# A strand-pairing minibinder for a Vibrio DUF4019 protein

A phenylalanine sits on the target's last strand, two residues short of the end of the chain, where the binder lays a strand of its own alongside. Helices flank this strand on one side, and a loop and further strands on the other. The target is a DUF4019 domain-containing protein from Vibrio, possibly a single domain of it, and the binder has 64 residues.

Target sequence: MLNEQTATRLDVQQNDSLQWLKIVDLQHYQQSWEKASDYFQSQISQSDWVDAVSAVRSSIGELVSRDITMSKPVTPLSDAPEGEYNQCQYKSTFSQGEFIETVTLLKENGDWKVVGYFVK

Starting binder: MKKILKILEKKGFKVIEYEKDDYRVYVVKKKGNNFLLKIVYDKKTKKEESYFYFGPPFYEDIFQ

Here is the predicted structure of the unmutated complex.
């Protein structure tokens, strides 16, 4: 049985990842940038993010289903702030095919915020 | 694919190459920008695929 601390940590990380993905699924791309980490926002302008993510979502189509397949701590190779990182990975079906979505979170000031998004 | 990578380098993108037994991975980064593109070249099929990738570099994202 997971202890209360471990279960709470996992639940919060998965909720934050899914909540962010729901914003993207609704095509609220400006909001997805606003809700991301300070580091995320420092690396790309809101308008550039909207252009990039809308192009991806246009090419893969509408979400049909999403199932989490992994949630684990990770460490960046370089050029990233020191801190706690976690990746949530999903097997996702969109109208144009099946994809793997990876959402990477950084703990900023006690809150898990998105720093990365990867679709393969 | 190598032609497009040369064009990207001339436009100021940095291309980082990783060599593996059966495939090669190119990660494309613009200086002062965390926007990365991942390109995987399969040595056996001689096909390449590119993937949307934004964020810091992680071993899991590059090699898995």
């Amino acid at each position: 049985m997971l202890n209360e601390q471990t279960a709470t940590r996992l639940d919060v990380q998965q909720n934050d990842s899914l909540q962010w993905l729901k914003i993207v699924d609704l095509q609220h791309y400006q909001q997805s940038w606003e809700k991301a980490s300070d580091y995320f926002q420092s690396q790309i302008s809101q308008s550039d993010w909207v252009d990039a993510v809308s192009a991806v979502r246009s090419s893969i189509g509408e979400l049909v289903s999403r199932d989490i397949t992994m949630s684990k701590p990770v460490t960046p190779l370089s050029d990233a702030p020191e801190g706690e990182y976690n990746q949530c990975q999903y097997k996702s079906t969109f109208s144009q095919g099946e994809f793997i979505e990876t959402v990477t979170l950084l703990k900023e000031n006690g809150d898990w915020k998105v720093v990365g998004y990867f679709v393969k | 694919m190598k032609k497009i990578l040369k064009i990207l380098e001339k436009k100021g993108f940095k291309v980082i190459e990783y060599e593996k037994d059966d495939y090669r991975v190119y990660v494309v980064k613009k200086k002062g920008n965390n926007f990365l593109l991942k390109i995987v070249y399969d040595k056996k099929t001689k096909k390449e695929e590119s993937y949307f990738y934004f964020g810091p570099p992680f071993y899991e994202d590059i090699f898995q």

All structures here are computed, and every verdict on binding is a prediction from the modelled interface, not a measurement.

That phenylalanine is the target's Phe118. In the starting model, the binder's fourth strand pairs with the backbone on either side of it, Phe52 with the target's Val119 and Phe54 with its Tyr117. Each step mutates the best design so far and is judged against it, and only improvements are carried forward.

## The paired strand and the binder's tail

Consider first Asn33Met, Tyr53Val and Phe54Thr, which together are predicted to worsen binding. Tyr53 normally rests against the target's Phe118, and Phe54 fills a largely hydrophobic pocket formed by the target's Phe40, Gln43, Ile44 and Trp49. Asn33, in a loop, only grazes the target's Gln43. The variant cannot be placed reliably. A small, polar threonine seems a poor filling for that pocket, but any of the mutations could contribute.

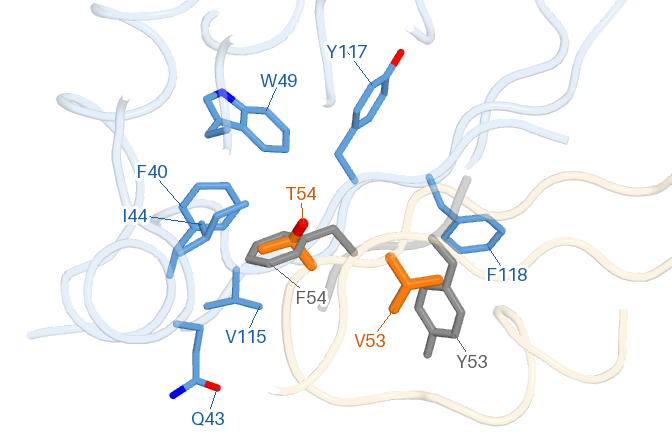
Phe54Thr and Tyr53Val near the target's Phe40, Trp49 and Phe118, with old side chains gray, new ones orange and target residues blue. These views use one predicted model apiece and draw its polar contacts as dashes; the discussion ignores those that don't recur across predictions.

Upon Phe52Trp, the modelled complex forms far less readily. Phe52 pairs through its backbone while its ring nestles among the target's Trp49, Ala52, Val56 and Tyr117. With tryptophan there, no dependable binding arrangement emerges. I infer that the larger indole does not fit, and crowding here could also disturb the strand pairing.

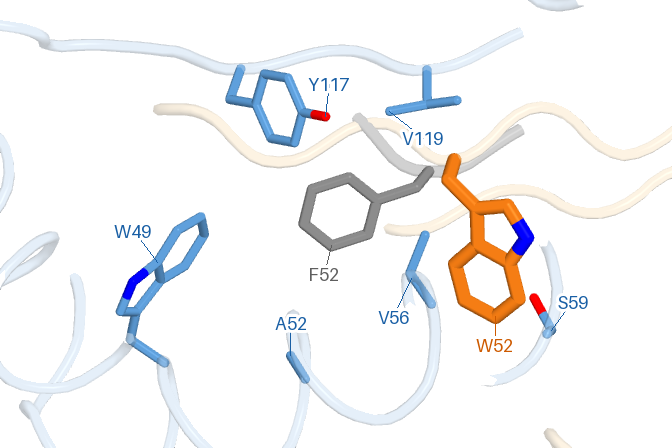
Phe52Trp among the target's Trp49, Ala52, Val56 and Tyr117.

The way I see it, Glu60Phe with Gln64Asp is a non-event for predicted binding. In the binder's tail, Glu60 gives up a salt bridge to the target's Lys72 and a contact with its Val74, and position 64 loses a backbone hydrogen bond to its Lys120. Neither replacement holds a steady contact. Small shifts elsewhere, such as the binder's Phe13 meeting the target's Asp48, may compensate, or these links may simply be worth little.

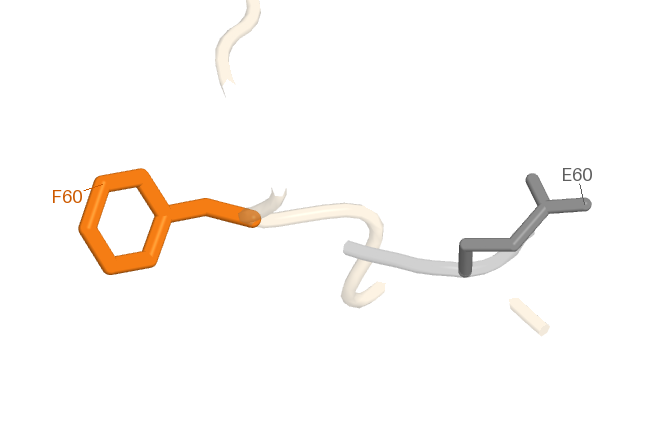
Glu60Phe, with the old binder laid onto the new pose and no target residue close enough to draw.

Lys29Asn with Gln64Leu is likely, relative to the best design so far, to be detrimental to binding. Lys29, on the second strand, has no steady partner on the target, and Gln64 uses its backbone to reach the target's Lys120. The variant's placement is uncertain, and the old contacts do not explain why.

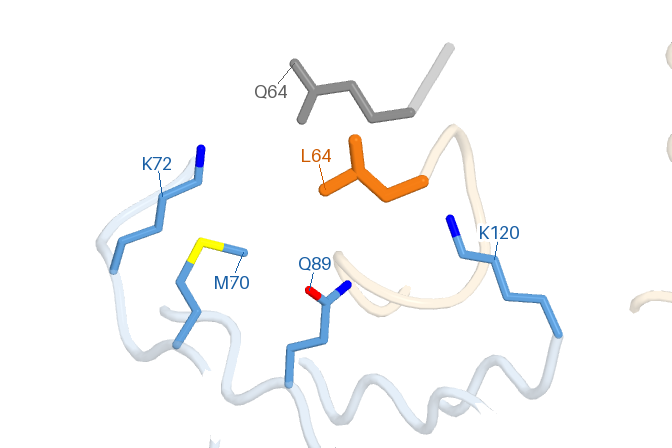
Gln64Leu near the target's Lys72 and Lys120, with the variant laid onto the earlier design's pose.

## The loops and the ends of the paired strand

Consider Asn34His, Lys38Val and Tyr59Leu, which are expected to worsen binding sharply. Before mutation, Asn34 leans on the target's Gln43, Lys38 reaches from the third strand to its Phe118, and Tyr59 brushes its Leu77. Afterwards the model finds no convincing way to dock. Lysine's long aliphatic stem can lie against an aromatic ring that valine may be too short to reach, though that is only one candidate.

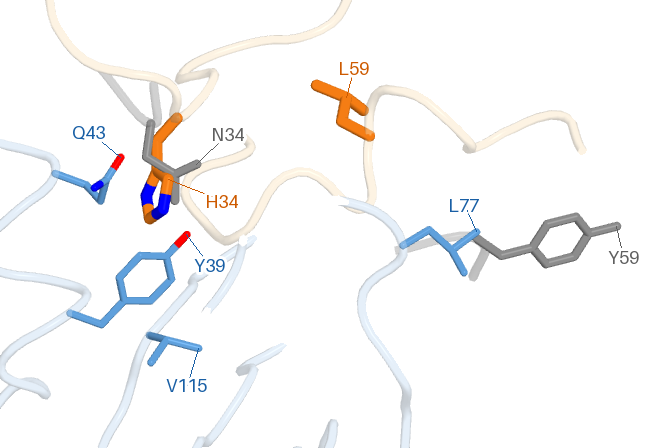
Asn34His and Tyr59Leu near the target's Tyr39, Gln43 and Leu77.

Upon Pro56Tyr, Tyr59Leu and Glu60Asp, the complex is predicted to form less readily, and its geometry becomes uncertain. Pro56 sits against the target's Ala80 and Val115, just beyond the paired strand. Tyr59 has only its light touch on the target's Leu77 to lose, and Glu60 has already been replaced without net cost. I therefore suspect Pro56Tyr, which swaps a compact, backbone-restraining ring for a bulky one.

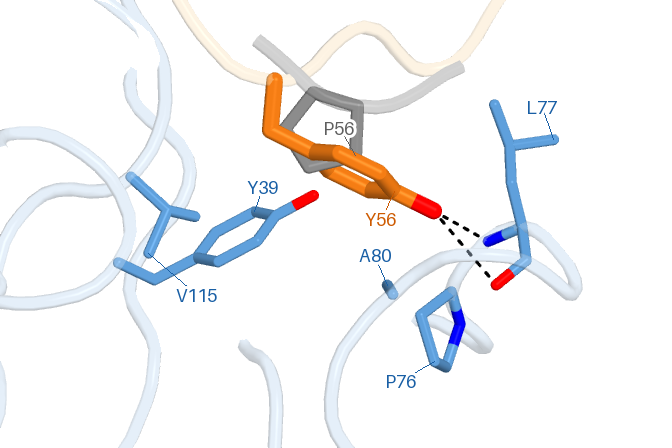
Pro56Tyr beside the target's Tyr39, Leu77, Ala80 and Val115.

To my eye, Phe54Leu, Pro57Val and Phe58Leu add up to a loss for predicted binding. Besides the pocket residue at 54, this alters Pro57, which hugs the target's Leu77 and hydrogen-bonds to it through the backbone. It also shrinks Phe58, whose ring lies among the target's Val74, Thr75, Pro76, Tyr85 and Thr104. No trustworthy pose results. The replacements are all hydrophobic, so shape or loop rigidity is probably at issue.

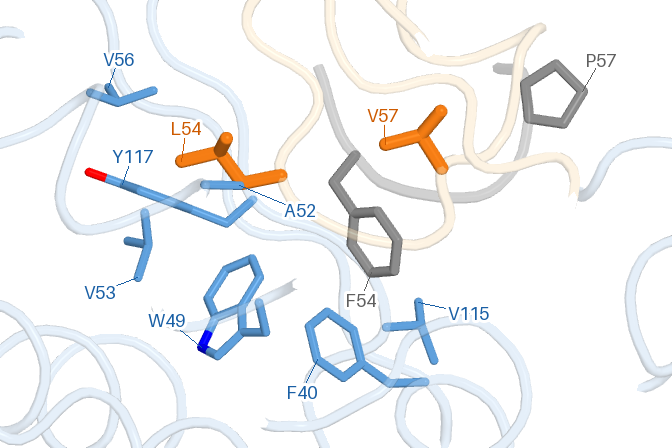
Phe54Leu and Pro57Val, with target residues including Phe40, Trp49, Val115 and Tyr117.

Glu49Arg, Ser50Pro and Ile62Phe are likely, as a set, to be highly beneficial for binding. Neither Glu49 nor Ser50, early in the fourth strand, has a steady target contact. Arg49 now hydrogen-bonds to the backbone of the target's Glu98 and Lys120 and lies against its Phe99, a natural use of a long side chain tipped with donors. Pro50 tucks against the target's Ser59, Ile60 and Phe99. Phe62 loses isoleucine's faint contact with the target's Leu77 and finds no other.

Elsewhere, the binder's Tyr51 leaves the target's Phe118, but its Leu8, Lys11 and Phe13 engage the helix carrying the target's Asp48 and Asp51. All three mutations go forward as the best design so far.

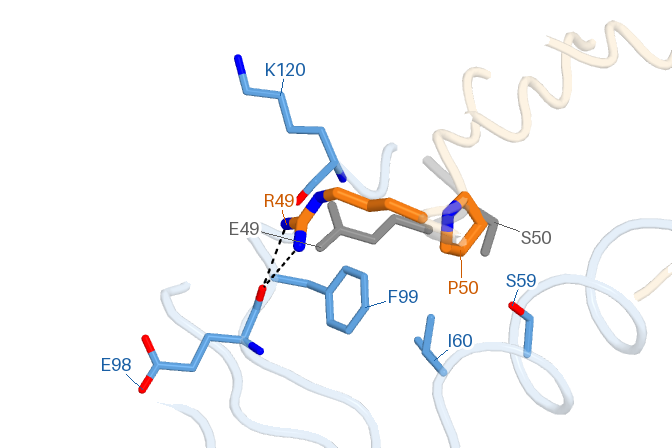
Ser50Pro and Glu49Arg by the target's Ile60, Glu98, Phe99 and Lys120, with the old binder laid onto the new pose.

## The target's helical face

Consider Asn33Asp with Tyr53Ile, a pair predicted to worsen binding greatly. Asn33 by now touches the target's Ile44 and hydrogen-bonds to its Asp48, so aspartate would set one negative charge against another. Isoleucine at 53 also removes the ring that meets the target's Phe118. Either could explain why the variant has no settled position on the target.

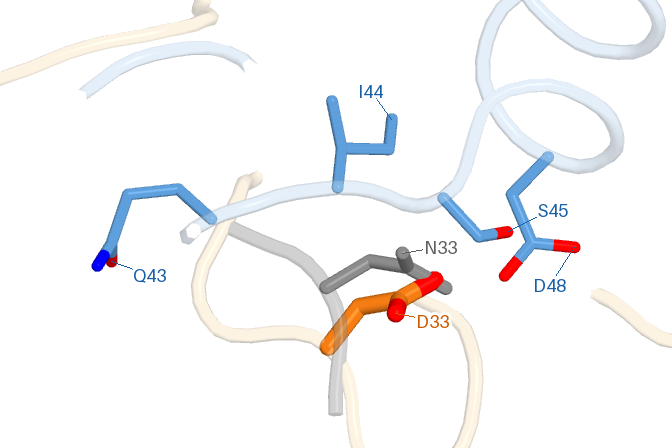
Asn33Asp near the target's Gln43, Ile44, Ser45 and Asp48.

Upon Met1Leu and Leu8Phe, the modelled complex forms less readily. Phe8, on the binder's helix, keeps leucine's contact with the target's Asp51 and adds its Ala52 and Ala55, while the binder's Pro57 picks up the target's Ser78. However, position 1 lets go of the target's Ser59, and the binder's Asn34 loses a hydrogen bond to the target's Gln43. Those losses may outweigh the bigger ring's extra reach.

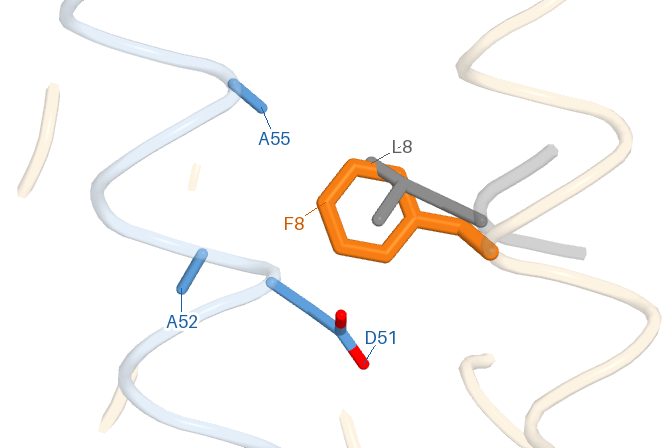
Leu8Phe against the target's Asp51, Ala52 and Ala55.

As I read it, Phe13Val, Phe54Leu and Phe62Met are a heavy loss for predicted binding, with no credible pose left. Phe13 spreads from a loop over the target's Asp48 and Asp51, a span valine could hardly cover, whereas Phe62 has no steady contact to lose. Leucine again replaces the ring in the pocket by the target's Phe40. It may fit badly, but it has not been tried alone.

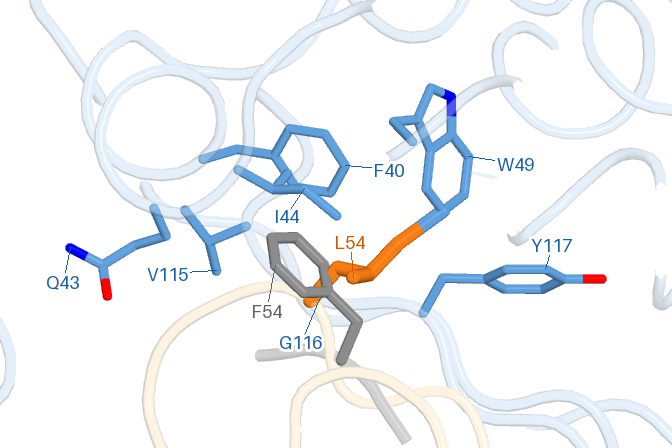
Phe54Leu among the target's Phe40, Gln43, Ile44, Trp49 and Tyr117.

Ile39Phe is likely, against the best design so far, to be beneficial for binding. From the third strand, isoleucine makes no steady contact, whereas phenylalanine reaches the target's Ala55 and Ser59. These small side chains plausibly leave room for a ring to lie on the helix. The binder's Ile4 and Leu8 gain contacts along the same stretch, although its Met1 leaves the target's Ser59 and its Phe35 and Phe52 leave the target's Ala52. Phe39 is carried forward.

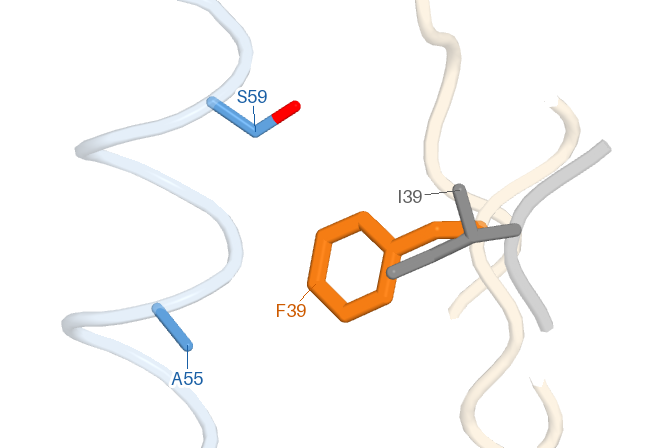
Ile39Phe beside the target's Ala55 and Ser59.

## Around the rim

Consider Tyr59Pro, which is predicted to leave binding about where it is. Proline touches the target's Leu77 just as tyrosine does in the current design, and the only loss is between the binder's Phe35 and the target's Ile44. This loop contact apparently needs neither an aromatic ring nor a hydroxyl. Tyr59 stays.

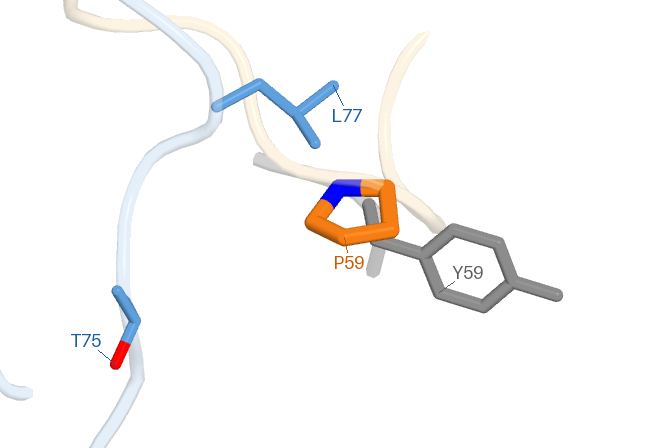
Tyr59Pro near the target's Thr75 and Leu77.

Upon Lys11Leu and Lys30Tyr, the complex is expected to form much less readily. Lys11, on the binder's helix, lies against the target's Asp51, and Lys30, in a loop, makes a salt bridge with its Asp48. Without them the binder cannot be docked with any assurance. Removing two positive charges opposite an acidic patch is a plausible cause, though I cannot divide the cost between them.

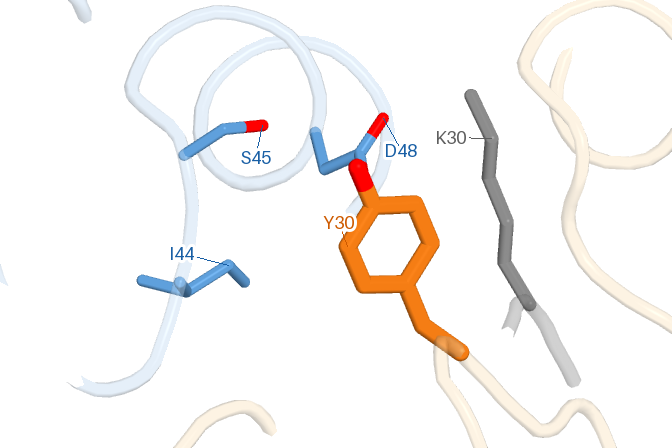
Lys30Tyr near the target's Ile44, Ser45 and Asp48, with the variant laid onto the earlier design's pose.

## The fourth strand and its neighbours

The way I see it, Glu48Gln makes no real difference to predicted binding. Acid and amide alike only skim the target's Ser59, and the binder's nearby Pro50 slips off that serine. Charge seems to matter little at so marginal a contact, and Glu48 remains.

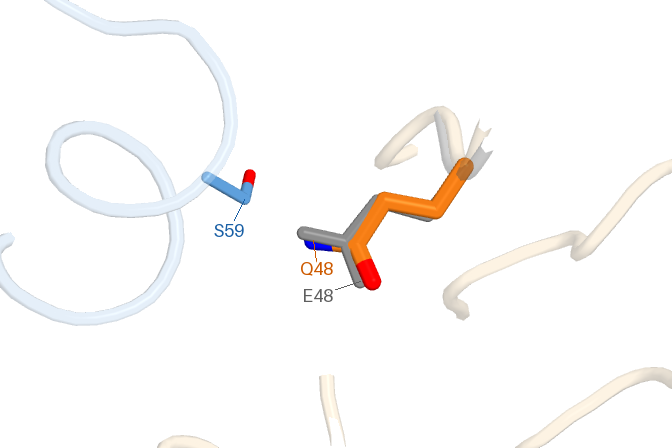
Glu48Gln next to the target's Ser59.

Arg49Glu is likely to be severely detrimental to binding. Restoring the original glutamate removes the hydrogen bonds to the backbone of the target's Glu98 and Lys120, along with the contact with its Phe99. A carboxylate cannot donate to backbone carbonyls as arginine can. This single reversal suggests that Arg49 supplies much of the earlier three-mutation gain.

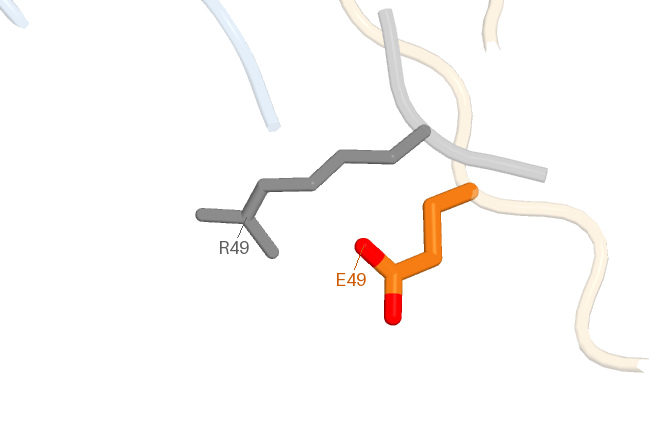
Arg49Glu, with the old binder laid onto the new pose and no target residue near enough to draw.

Consider Phe39Val, which tends to worsen binding in the model. Like the original isoleucine, valine has no steady hold on the target's Ala55 or Ser59. The binder's Met1, Phe35 and Phe52 recover their earlier contacts, while its Ile4 leaves the target's Ser59 and Phe35 leaves the target's Ile44. Both branched residues seem too short to do the ring's job.

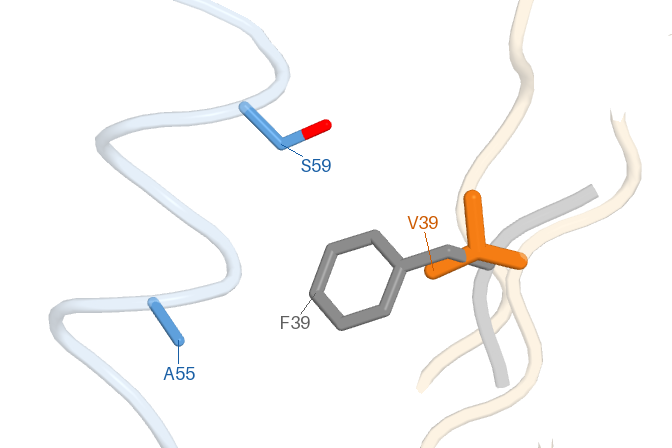
Phe39Val opposite the target's Ala55 and Ser59.

Upon Tyr51Phe and Glu60Ser, the modelled complex forms about as readily as before. Phe51 rests on the target's Lys120 as tyrosine does, so the hydroxyl looks dispensable. Ser60 gives up the target's Lys72 and Val74 for a glancing touch on its Gln87, another sign that position 60 is permissive. Neither mutation is kept.

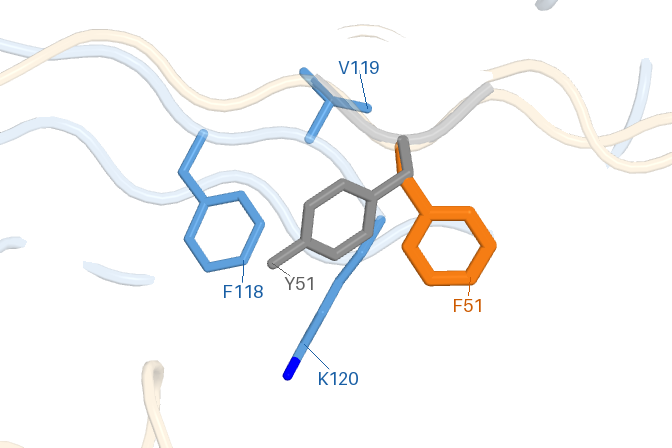
Tyr51Phe beside the target's Phe118, Val119 and Lys120.

On my reading, Glu17Pro with Phe54Ile is a gain for predicted binding. Position 17, on the first strand, has no steady target contact before or after. Ile54 keeps the backbone bond to the target's Tyr117 and the contacts with its Phe40, Gln43 and Ile44, while its side chain trades the target's Trp49 for Tyr117. The binder's Asn34 also settles against the target's Gln43. Isoleucine is both hydrophobic and well suited to strands, which may distinguish it from threonine and leucine, but Pro17 could contribute through the fold. Both mutations are kept.

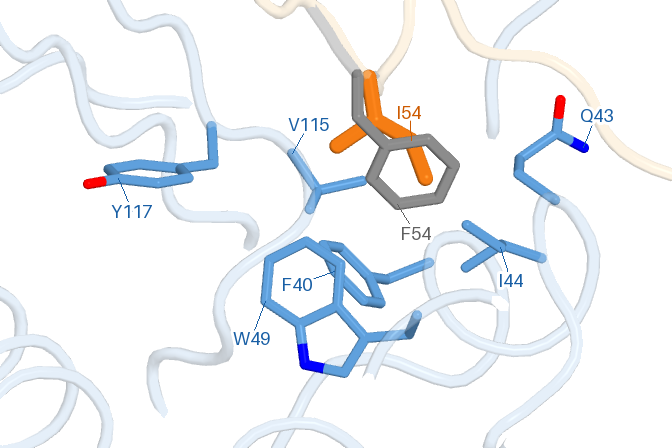
Phe54Ile among the target's Phe40, Gln43, Ile44, Trp49 and Tyr117.

## What the target wants

That design is the best overall, carrying Glu17Pro, Ile39Phe, Glu49Arg, Ser50Pro, Phe54Ile and Ile62Phe. It is predicted to bind far better than the starting binder, with a confidently modelled interface.

Final binder: MKKILKILEKKGFKVIPYEKDDYRVYVVKKKGNNFLLKFVYDKKTKKERPYFYIGPPFYEDFFQ

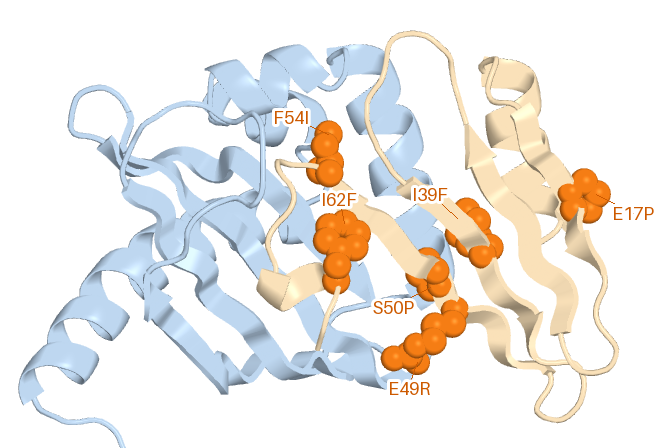
The final complex, with the target pale blue, the binder pale orange and side chains that differ from the start as orange spheres.

The predictions favor a binder strand paired with the target's Tyr117 and Val119, with phenylalanine at 52 and a well-fitting hydrophobic residue, isoleucine or phenylalanine, at 54. They also favor arginine at 49, donating to the target's backbone, and phenylalanine at 39, reaching the target's Ala55 and Ser59. Single mutations support the choices at 39, 49 and 52, and argue against short branched residues at 39, glutamate at 49 and tryptophan at 52.

On weaker evidence from grouped mutations, they favor keeping the binder's Pro50, Tyr53 against the target's Phe118, and the loop of Pro56, Pro57 and Phe58. Opposite the target's Asp48 and Asp51, they favor Lys11, Phe13, Lys30 and Asn33, and avoiding added negative charge. Binder positions 48, 59 and 60, and the hydroxyl at 51, appear to leave room for variation.